Designing a minibinder against a bacterial DUF6036 protein

The target is a bacterial protein containing a DUF6036 domain. Its sequence is: MITLEKLSSFCNVLNQNGVKYILIGGCAVILHGLERPTYDIDFLIENTEENINRIKKALLTYLDVDTVKEITPDMFRKYKVVRVGLGDYYVDFMTQIGDVDYKVAESDAYIEKINNVEIPVAGLDTMIKLKQGFPESDIKDRLFLEGKKHYLKEKEENKNPTI

The starting binder is a miniprotein of 72 residues: RAILYLMFRANKKITREEAEEFFEEFPNLEIEIFDDDDGGIEVMVGPRSSNEETDEEVFDPEQLDEIYDYFQ

This is the structural model for those sequences.
Amino acid sequence: MITLEKLSSFCNVLNQNGVKYILIGGCAVILHGLERPTYDIDFLIENTEENINRIKKALLTYLDVDTVKEITPDMFRKYKVVRVGLGDYYVDFMTQIGDVDYKVAESDAYIEKINNVEIPVAGLDTMIKLKQGFPESDIKDRLFLEGKKHYLKEKEENKNPTI
Amino acid sequence: RAILYLMFRANKKITREEAEEFFEEFPNLEIEIFDDDDGGIEVMVGPRSSNEETDEEVFDPEQLDEIYDYFQ
Repeated sequence: MITLEKLSSFCNVLNQNGVKYILIGGCAVILHGLERPTYDIDFLIENTEENINRIKKALLTYLDVDTVKEITPDMFRKYKVVRVGLGDYYVDFMTQIGDVDYKVAESDAYIEKINNVEIPVAGLDTMIKLKQGFPESDIKDRLFLEGKKHYLKEKEENKNPTI
Repeated sequence: RAILYLMFRANKKITREEAEEFFEEFPNLEIEIFDDDDGGIEVMVGPRSSNEETDEEVFDPEQLDEIYDYFQ
């Protein structure tokens, strides 16, 4: 199970290497306020050879050079998810999910600070887009996020009631 | 347990049973098949730890290409 310590420690290594990433998936849903277990850390990354090379340098903190060399920029074009096992947890890298890439997600991303580590997290509208049409667990997350959006919209409208 | 997994969506109509039968030919791989909301499937592939060497679990790139192409 992913802890805030594991999350912040990994993101700190990404930050130290200048990686362009945005936290998505279960960890991001948790940070938006849905308490549930999650077992991997999911990232949406900028799909450039430069950024992928920075990810590979960050991964040298955890993996040996031969394993890191197996990861190529071509994999990020070809495969939906590039998953890396880091002992007792997984880290998932994605460049595109439906119509959402790093640039789209960056537009409403926000910074969450965990254990003094700044983590860019996908915004509410982006998270809702990411959860559309996915497995049943994603349906529950999507319903939570849509409910939060509706609540926040009603809260703003109730400051200026029409009734 | 594999260190690197690659996930892709089947771009043609393939049932779970057909995919499982195809993967019987690849006992050196760790495979997980997911049903999609649209009735399609997604596949996650990693090298199986059949190689008891001390280093890494590494893909055979030609085998990986064969698998990817089968699902396209």

The site centers on a target strand running from Lys80 to Gly85. Around it lie the target's nonpolar Leu63, Ile71 and Met75, its aromatic Tyr79, Tyr90 and Phe134, and its charged Glu70 and Lys78. The binder's first strand pairs with the target strand through backbone hydrogen bonds. Every structure and effect described here is predicted, and none comes from a binding measurement. Each design is made from and compared with the current lead, which at first is the starting binder.

What happens on changing leucine 4 to glutamate in the binder's first strand? The design is predicted to bind more weakly and is set aside. Leu4 rests against the target's Glu70, Ile71 and Met75. With glutamate, the binder shifts, and position 4 instead lies against target Arg83, Gly85 and Tyr90, making a backbone hydrogen bond to Arg83. The binder's Leu6 also loses touch with target Met75. A charged group is probably a poor fit for the largely nonpolar patch that leucine covers.

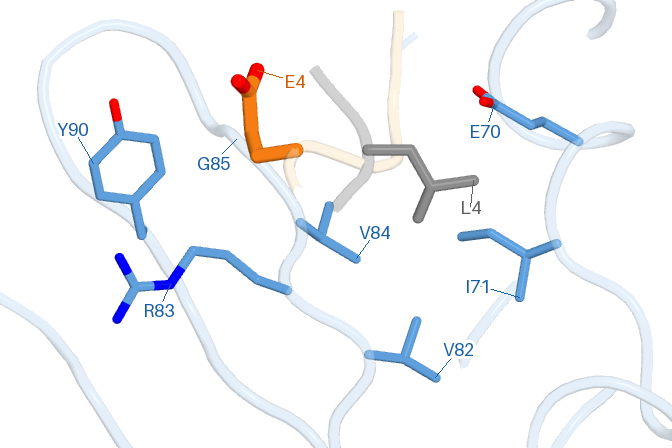
Leucine 4 to glutamate, with the old side chain in gray, the new one in orange, and target residues including Glu70, Ile71, Arg83 and Tyr90 in blue. Each close-up shows one of several predicted models, with close polar atoms joined by dashes; a bond that most other predictions lack is treated as absent in the text.

What about the next residue along, tyrosine 5 to lysine? Predicted affinity decreases, so the current lead stands. Tyr5 lies against the target's Arg83 and Tyr90 and shares a backbone hydrogen bond with Arg83. Lysine keeps that bond but gives up the packing and brings a positive charge close to the arginine. Repulsion may explain why the binder moves, drawing its Leu4 away from target Ile71 and Met75.

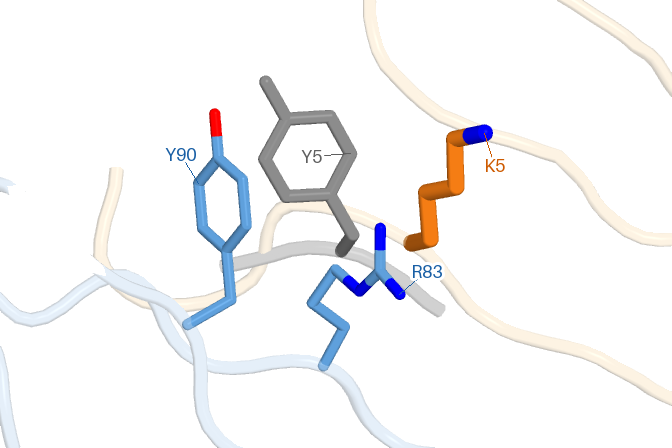
Tyrosine 5 to lysine, beside the target's Arg83 and Tyr90.

How does methionine 44 to tyrosine fare in the binder's third strand? It ranks worse and is dropped. Met44 sits against target Arg83, whereas tyrosine only grazes it. Elsewhere, binder Tyr68 loses contact with target Tyr79, and binder Arg9 approaches the similarly charged target Lys80. A flexible methionine may follow the long arginine side chain more easily than a rigid ring can.

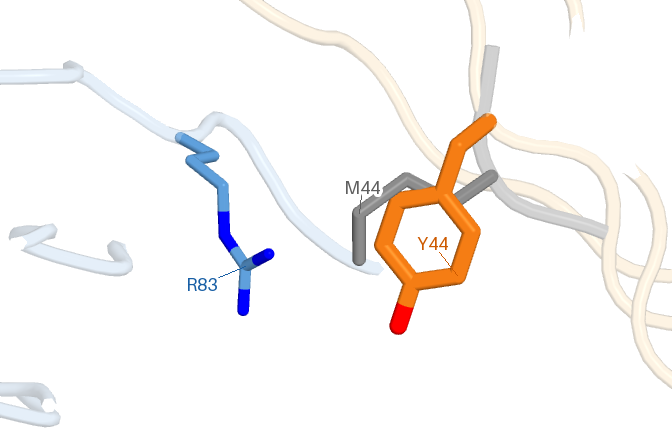
Methionine 44 to tyrosine, beside the target's Arg83.

What does leucine 6 to glycine do in the first strand? This design ranks far worse, and leucine stays. Leu6 nestles among the target's Met75, Tyr79 and Val82, and with glycine there the binder can no longer be placed reliably. Glycine removes the side chain that covers this hydrophobic patch and also makes a strand more flexible. Either effect could contribute.

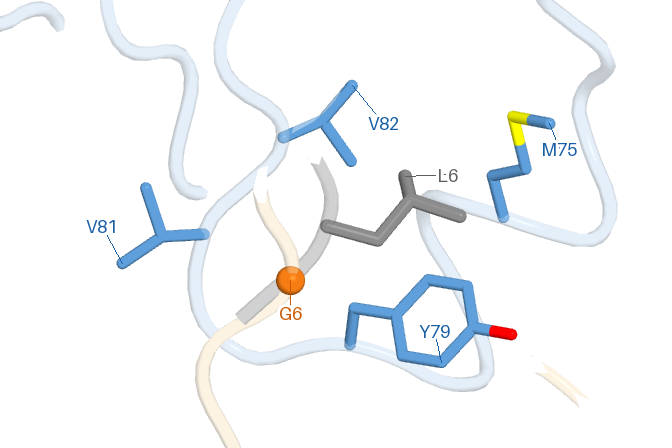
Leucine 6 to glycine, with the target's Met75, Tyr79, Val81 and Val82.

What if glutamate 56 to leucine is combined with tyrosine 68 to valine? The pair is predicted to be harmful and is not kept. Glu56, in a binder loop, has no lasting contact with the target, while Tyr68, in the second helix, leans on target Lys78 and Tyr79. The new design has no dependable bound arrangement. Valine's shorter reach is a plausible cause, but the two substitutions cannot be judged separately.

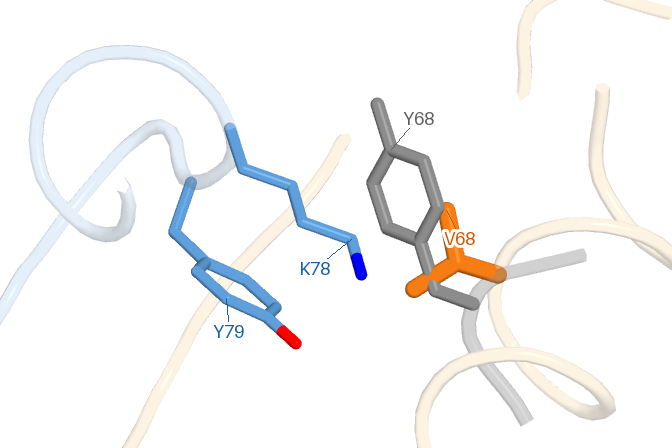
Tyrosine 68 to valine, beside the target's Lys78 and Tyr79.

How does the binder respond to leucine 4 to lysine? It is much less likely to bind, by the model, and the current lead is unchanged. Where leucine meets target Glu70, Ile71 and Met75, lysine leaves the binder's position uncertain. One might expect it to pair with Glu70, but both charges have now fared poorly here, which suggests that nonpolar packing is what counts.

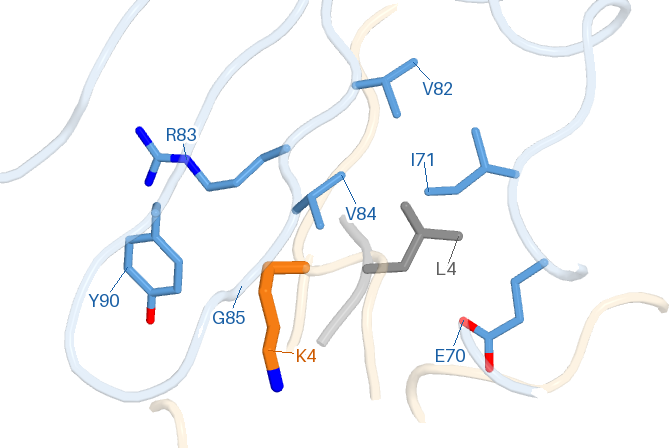
Leucine 4 to lysine, with target residues including Glu70, Ile71 and Val82.

What comes of aspartate 36 to asparagine in the binder's second strand? The design ranks better and becomes the current lead, so Asn36 is carried forward. Neither side chain keeps a regular contact with the target, so the contacts do not explain the gain. The substitution removes a negative charge with little change in shape, next to binder Asp37, which touches target Phe134. Any benefit may be indirect.

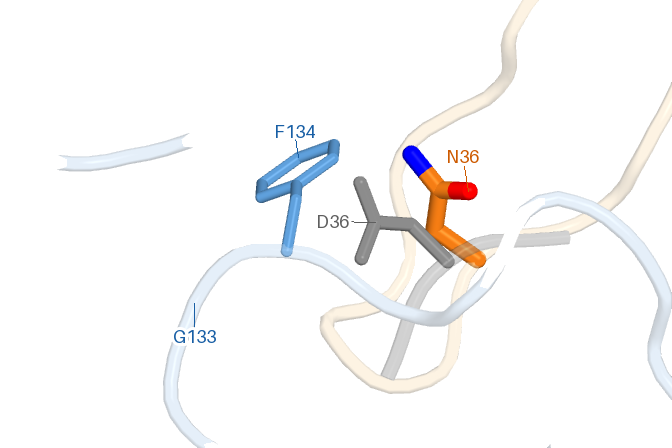
Aspartate 36 to asparagine, with the target's Gly133 and Phe134.

What is the effect of leucine 4 to glutamine? Predicted affinity decreases sharply, and the substitution is discarded. Leucine's fit against target Glu70, Ile71 and Met75 gives way to a complex too uncertain to describe. Glutamine is polar but uncharged, so charge alone cannot account for the results at this position. All three replacements put a polar group where a branched hydrocarbon seems to be preferred.

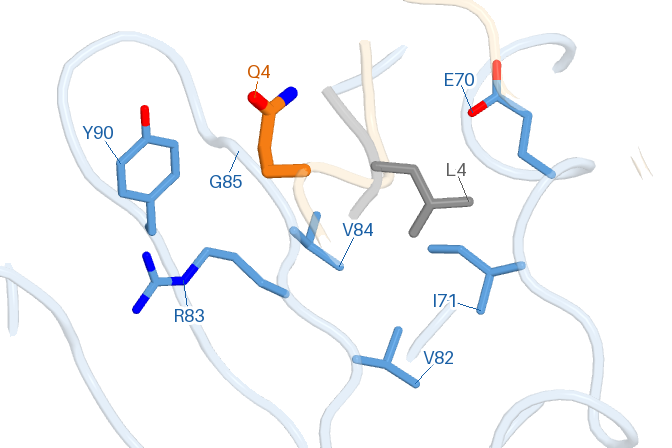
Leucine 4 to glutamine, with target residues including Glu70, Ile71 and Val82.

How do methionine 7 to phenylalanine and arginine 9 to tryptophan work together in the first strand? The design is predicted to bind more weakly, and neither is retained. Phe7 preserves methionine's backbone hydrogen bonds to target Lys80 and Val81 and its contact with Val81, and it also reaches Arg83. Position 9 has no consistent target partner before or after. The binder shifts, however, and its Ile3 leaves target Leu63 and Thr67. The added bulk may disturb how the strand sits, though either ring could be responsible.

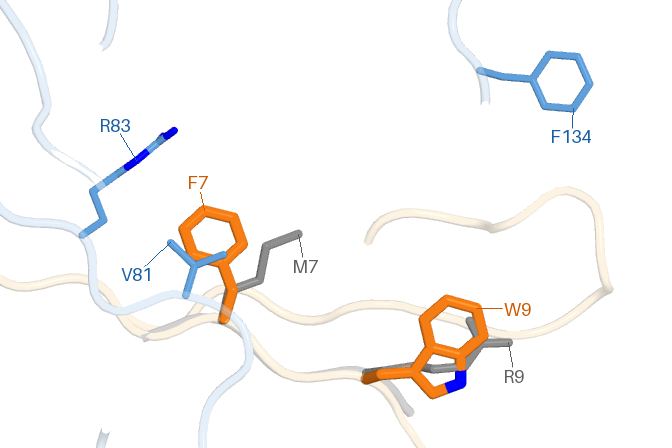
Methionine 7 to phenylalanine and arginine 9 to tryptophan, with the target's Val81, Arg83 and Phe134.

Where does tyrosine 5 to isoleucine leave the binder? It ranks worse than the current lead and goes no further. Like tyrosine, isoleucine makes the backbone hydrogen bond to target Arg83 and touches both Arg83 and Tyr90, so the contacts offer no clear explanation. Isoleucine generally suits strands, but its branching close to the backbone might fit this particular spot less well.

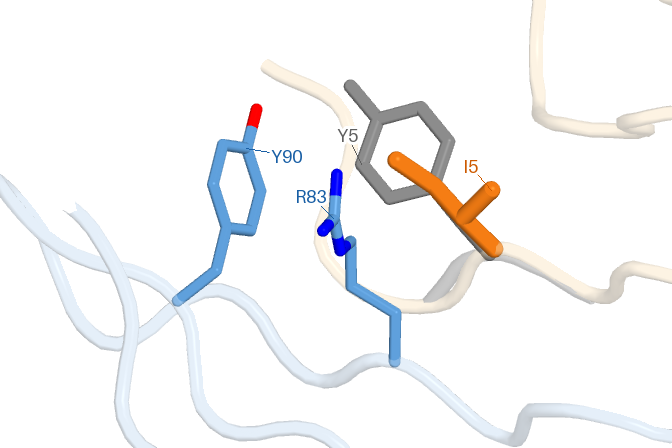
Tyrosine 5 to isoleucine, beside the target's Arg83 and Tyr90.

What follows from phenylalanine 59 to leucine, in the loop before the binder's second helix? The substitution is predicted to be harmful, so phenylalanine remains. The backbone of Phe59 forms a hydrogen bond to target Glu70, whereas Leu59 only brushes that residue. Binder Ile3 also loses its contacts with target Leu63 and Thr67. Because the lost bond comes from the backbone, the ring may act by holding the loop in a suitable shape.

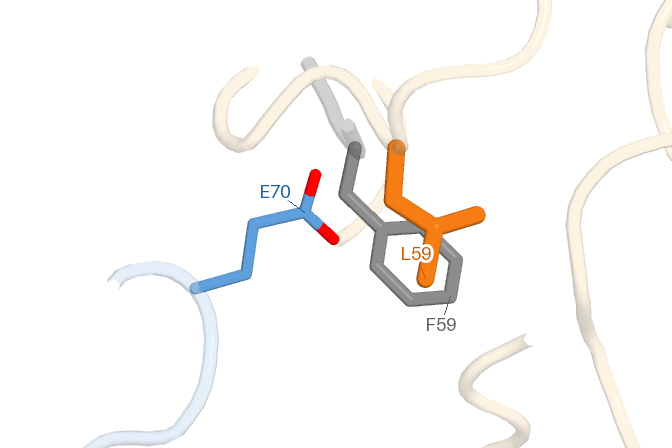
Phenylalanine 59 to leucine, beside the target's Glu70.

What happens with glutamate 42 to phenylalanine plus tyrosine 68 to alanine? The design is far less likely to bind, by the model, and is set aside. Glu42, on the binder's third strand, forms a salt bridge with target Lys80, and Tyr68 lies against target Lys78. After the substitutions, no trustworthy placement emerges. Phenylalanine cannot supply the negative charge and alanine has little reach, so both losses may matter.

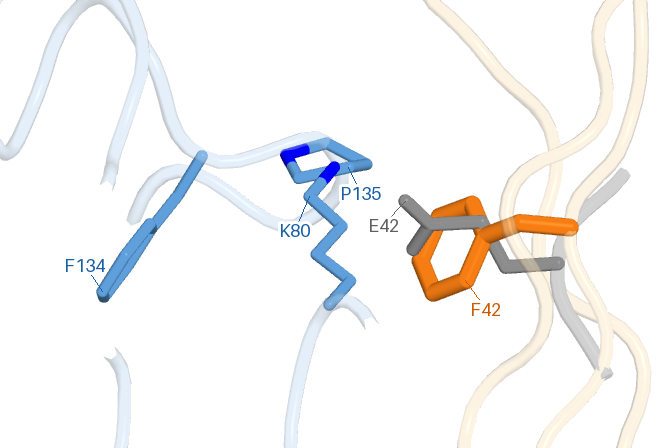
Glutamate 42 to phenylalanine, with the target's Lys80, Phe134 and Pro135.

And what of glutamate 42 to tryptophan with tyrosine 68 to phenylalanine? This design is predicted to bind much more weakly, leaving the current lead in place. Phe68 keeps tyrosine's contacts with target Lys78 and Tyr79. Trp42 still touches target Lys80, but the salt bridge is gone, the binder shifts, and its Ile3 parts from target Leu63 and Thr67. The missing charge pair is a likely cause in both designs that alter Glu42, although neither tests it alone.

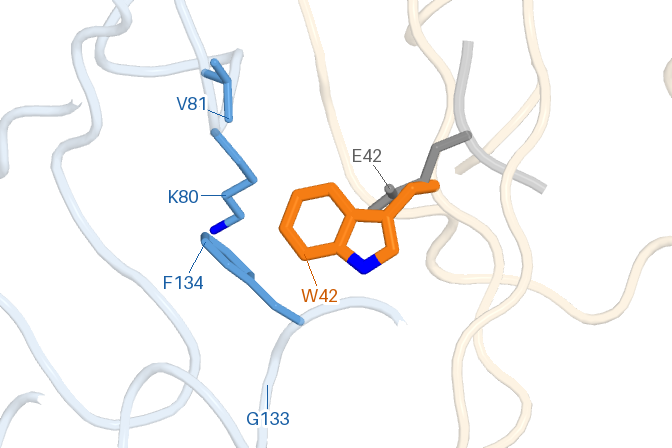
Glutamate 42 to tryptophan, with the target's Lys80, Val81, Gly133 and Phe134.

How does alanine 2 to proline fare alongside tyrosine 5 to serine? The design is predicted to bind more tightly and becomes the current lead, with both substitutions joining Asn36. In the binder's opening loop, Ala2 has no stable target contact, and Pro2 just skims target Tyr90. Ser5 keeps the backbone hydrogen bond and packing with target Arg83 but no longer reaches Tyr90. Proline may stiffen the loop, and a small, uncharged serine may sit comfortably by the arginine. The gain can be assigned only to the pair.

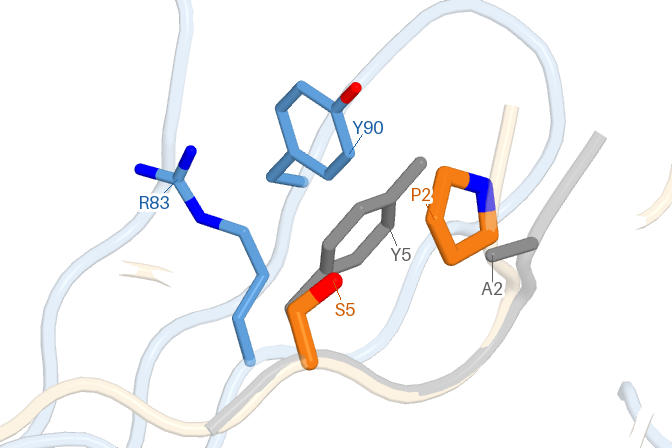
Alanine 2 to proline and tyrosine 5 to serine, with the target's Arg83 and Tyr90.

What does lysine 13 to proline do in the loop after the binder's first strand? It is predicted to be helpful, and this design takes over as the current lead. Neither residue has a steady contact with the target. Elsewhere, binder Met7 gains contact with target Lys80 and binder Met44 with target Val81, while binder Ile3 and Leu64 lose target Thr67 and Tyr79, respectively. Proline restricts the backbone, which may help the binder's strands settle against the target strand.

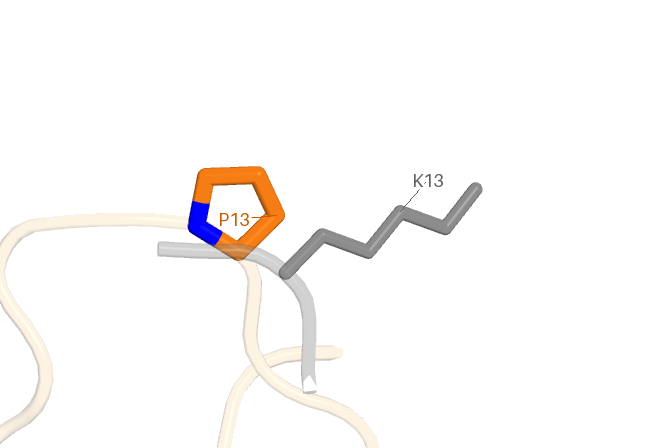
Lysine 13 to proline, with no target residue near enough to be shown.

What results from isoleucine 3 to phenylalanine together with aspartate 37 to serine, both in binder loops? The design ranks far worse and is not adopted. Phe3 keeps the backbone hydrogen bond to target Gly85, but lies against Gly85 and Tyr90 instead of Leu63. Asp37 rests on target Gly133 and Phe134, while serine holds no regular contact there. The contacts just gained by binder Met7 and Met44 also disappear. Two separate parts of the interface change at once, so the share due to each substitution is unknown.

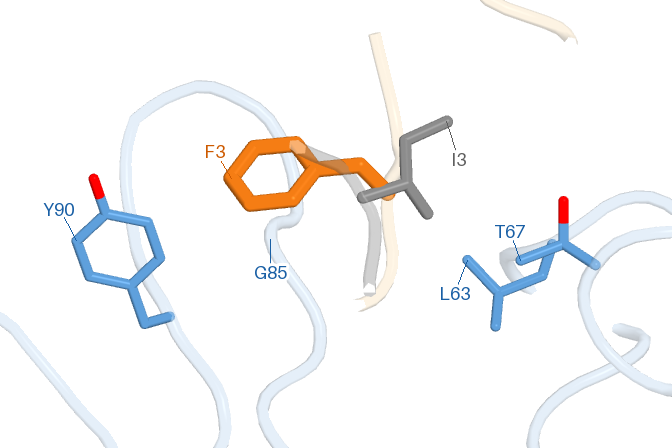
Isoleucine 3 to phenylalanine, with the target's Leu63, Thr67, Gly85 and Tyr90.

Which design is best overall? It is the one combining alanine 2 to proline, tyrosine 5 to serine, lysine 13 to proline and aspartate 36 to asparagine. It ranks far better than the starting binder, and its interface is predicted with confidence. Its sequence is: RPILSLMFRANKPITREEAEEFFEEFPNLEIEIFDNDDGGIEVMVGPRSSNEETDEEVFDPEQLDEIYDYFQ

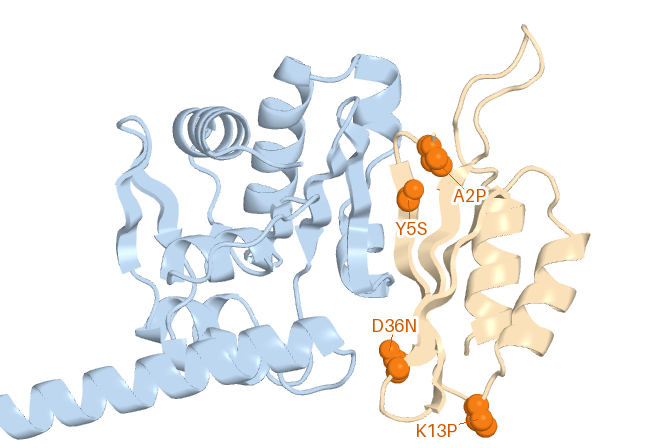
The whole final complex, with the target in pale blue, the binder in pale orange and the side chains that differ from the start as orange spheres.

What does this target want from a binder? The predictions favor a strand whose backbone pairs with target Lys80, Val81, Arg83 and Gly85 through binder positions 3, 5 and 7. Between these, hydrophobic side chains have the clearest support: Leu4 against target Ile71 and Met75, and Leu6 among target Met75, Tyr79 and Val82. The favored binder also keeps a flexible Met44 by target Val81 and Arg83, and Phe59 in its loop. Paired substitutions suggest, less firmly, keeping an acidic residue at 42 for target Lys80, an aromatic one at 68 for target Lys78, and Ile3, Met7 and Asp37 as they are. Binder Phe8 on target Tyr79 and the salt bridge from binder Asp65 to target Lys78 persist but are untested.

The predictions disfavor polar or charged residues at binder position 4, glycine at 6, lysine or isoleucine at 5, and the designs that add aromatic bulk at 3, 7, 9, 42 or 44. They favor keeping the hydrophobic contacts intact and making modest changes around them: serine at 5 together with proline at 2, proline at 13, and a neutral amide at 36.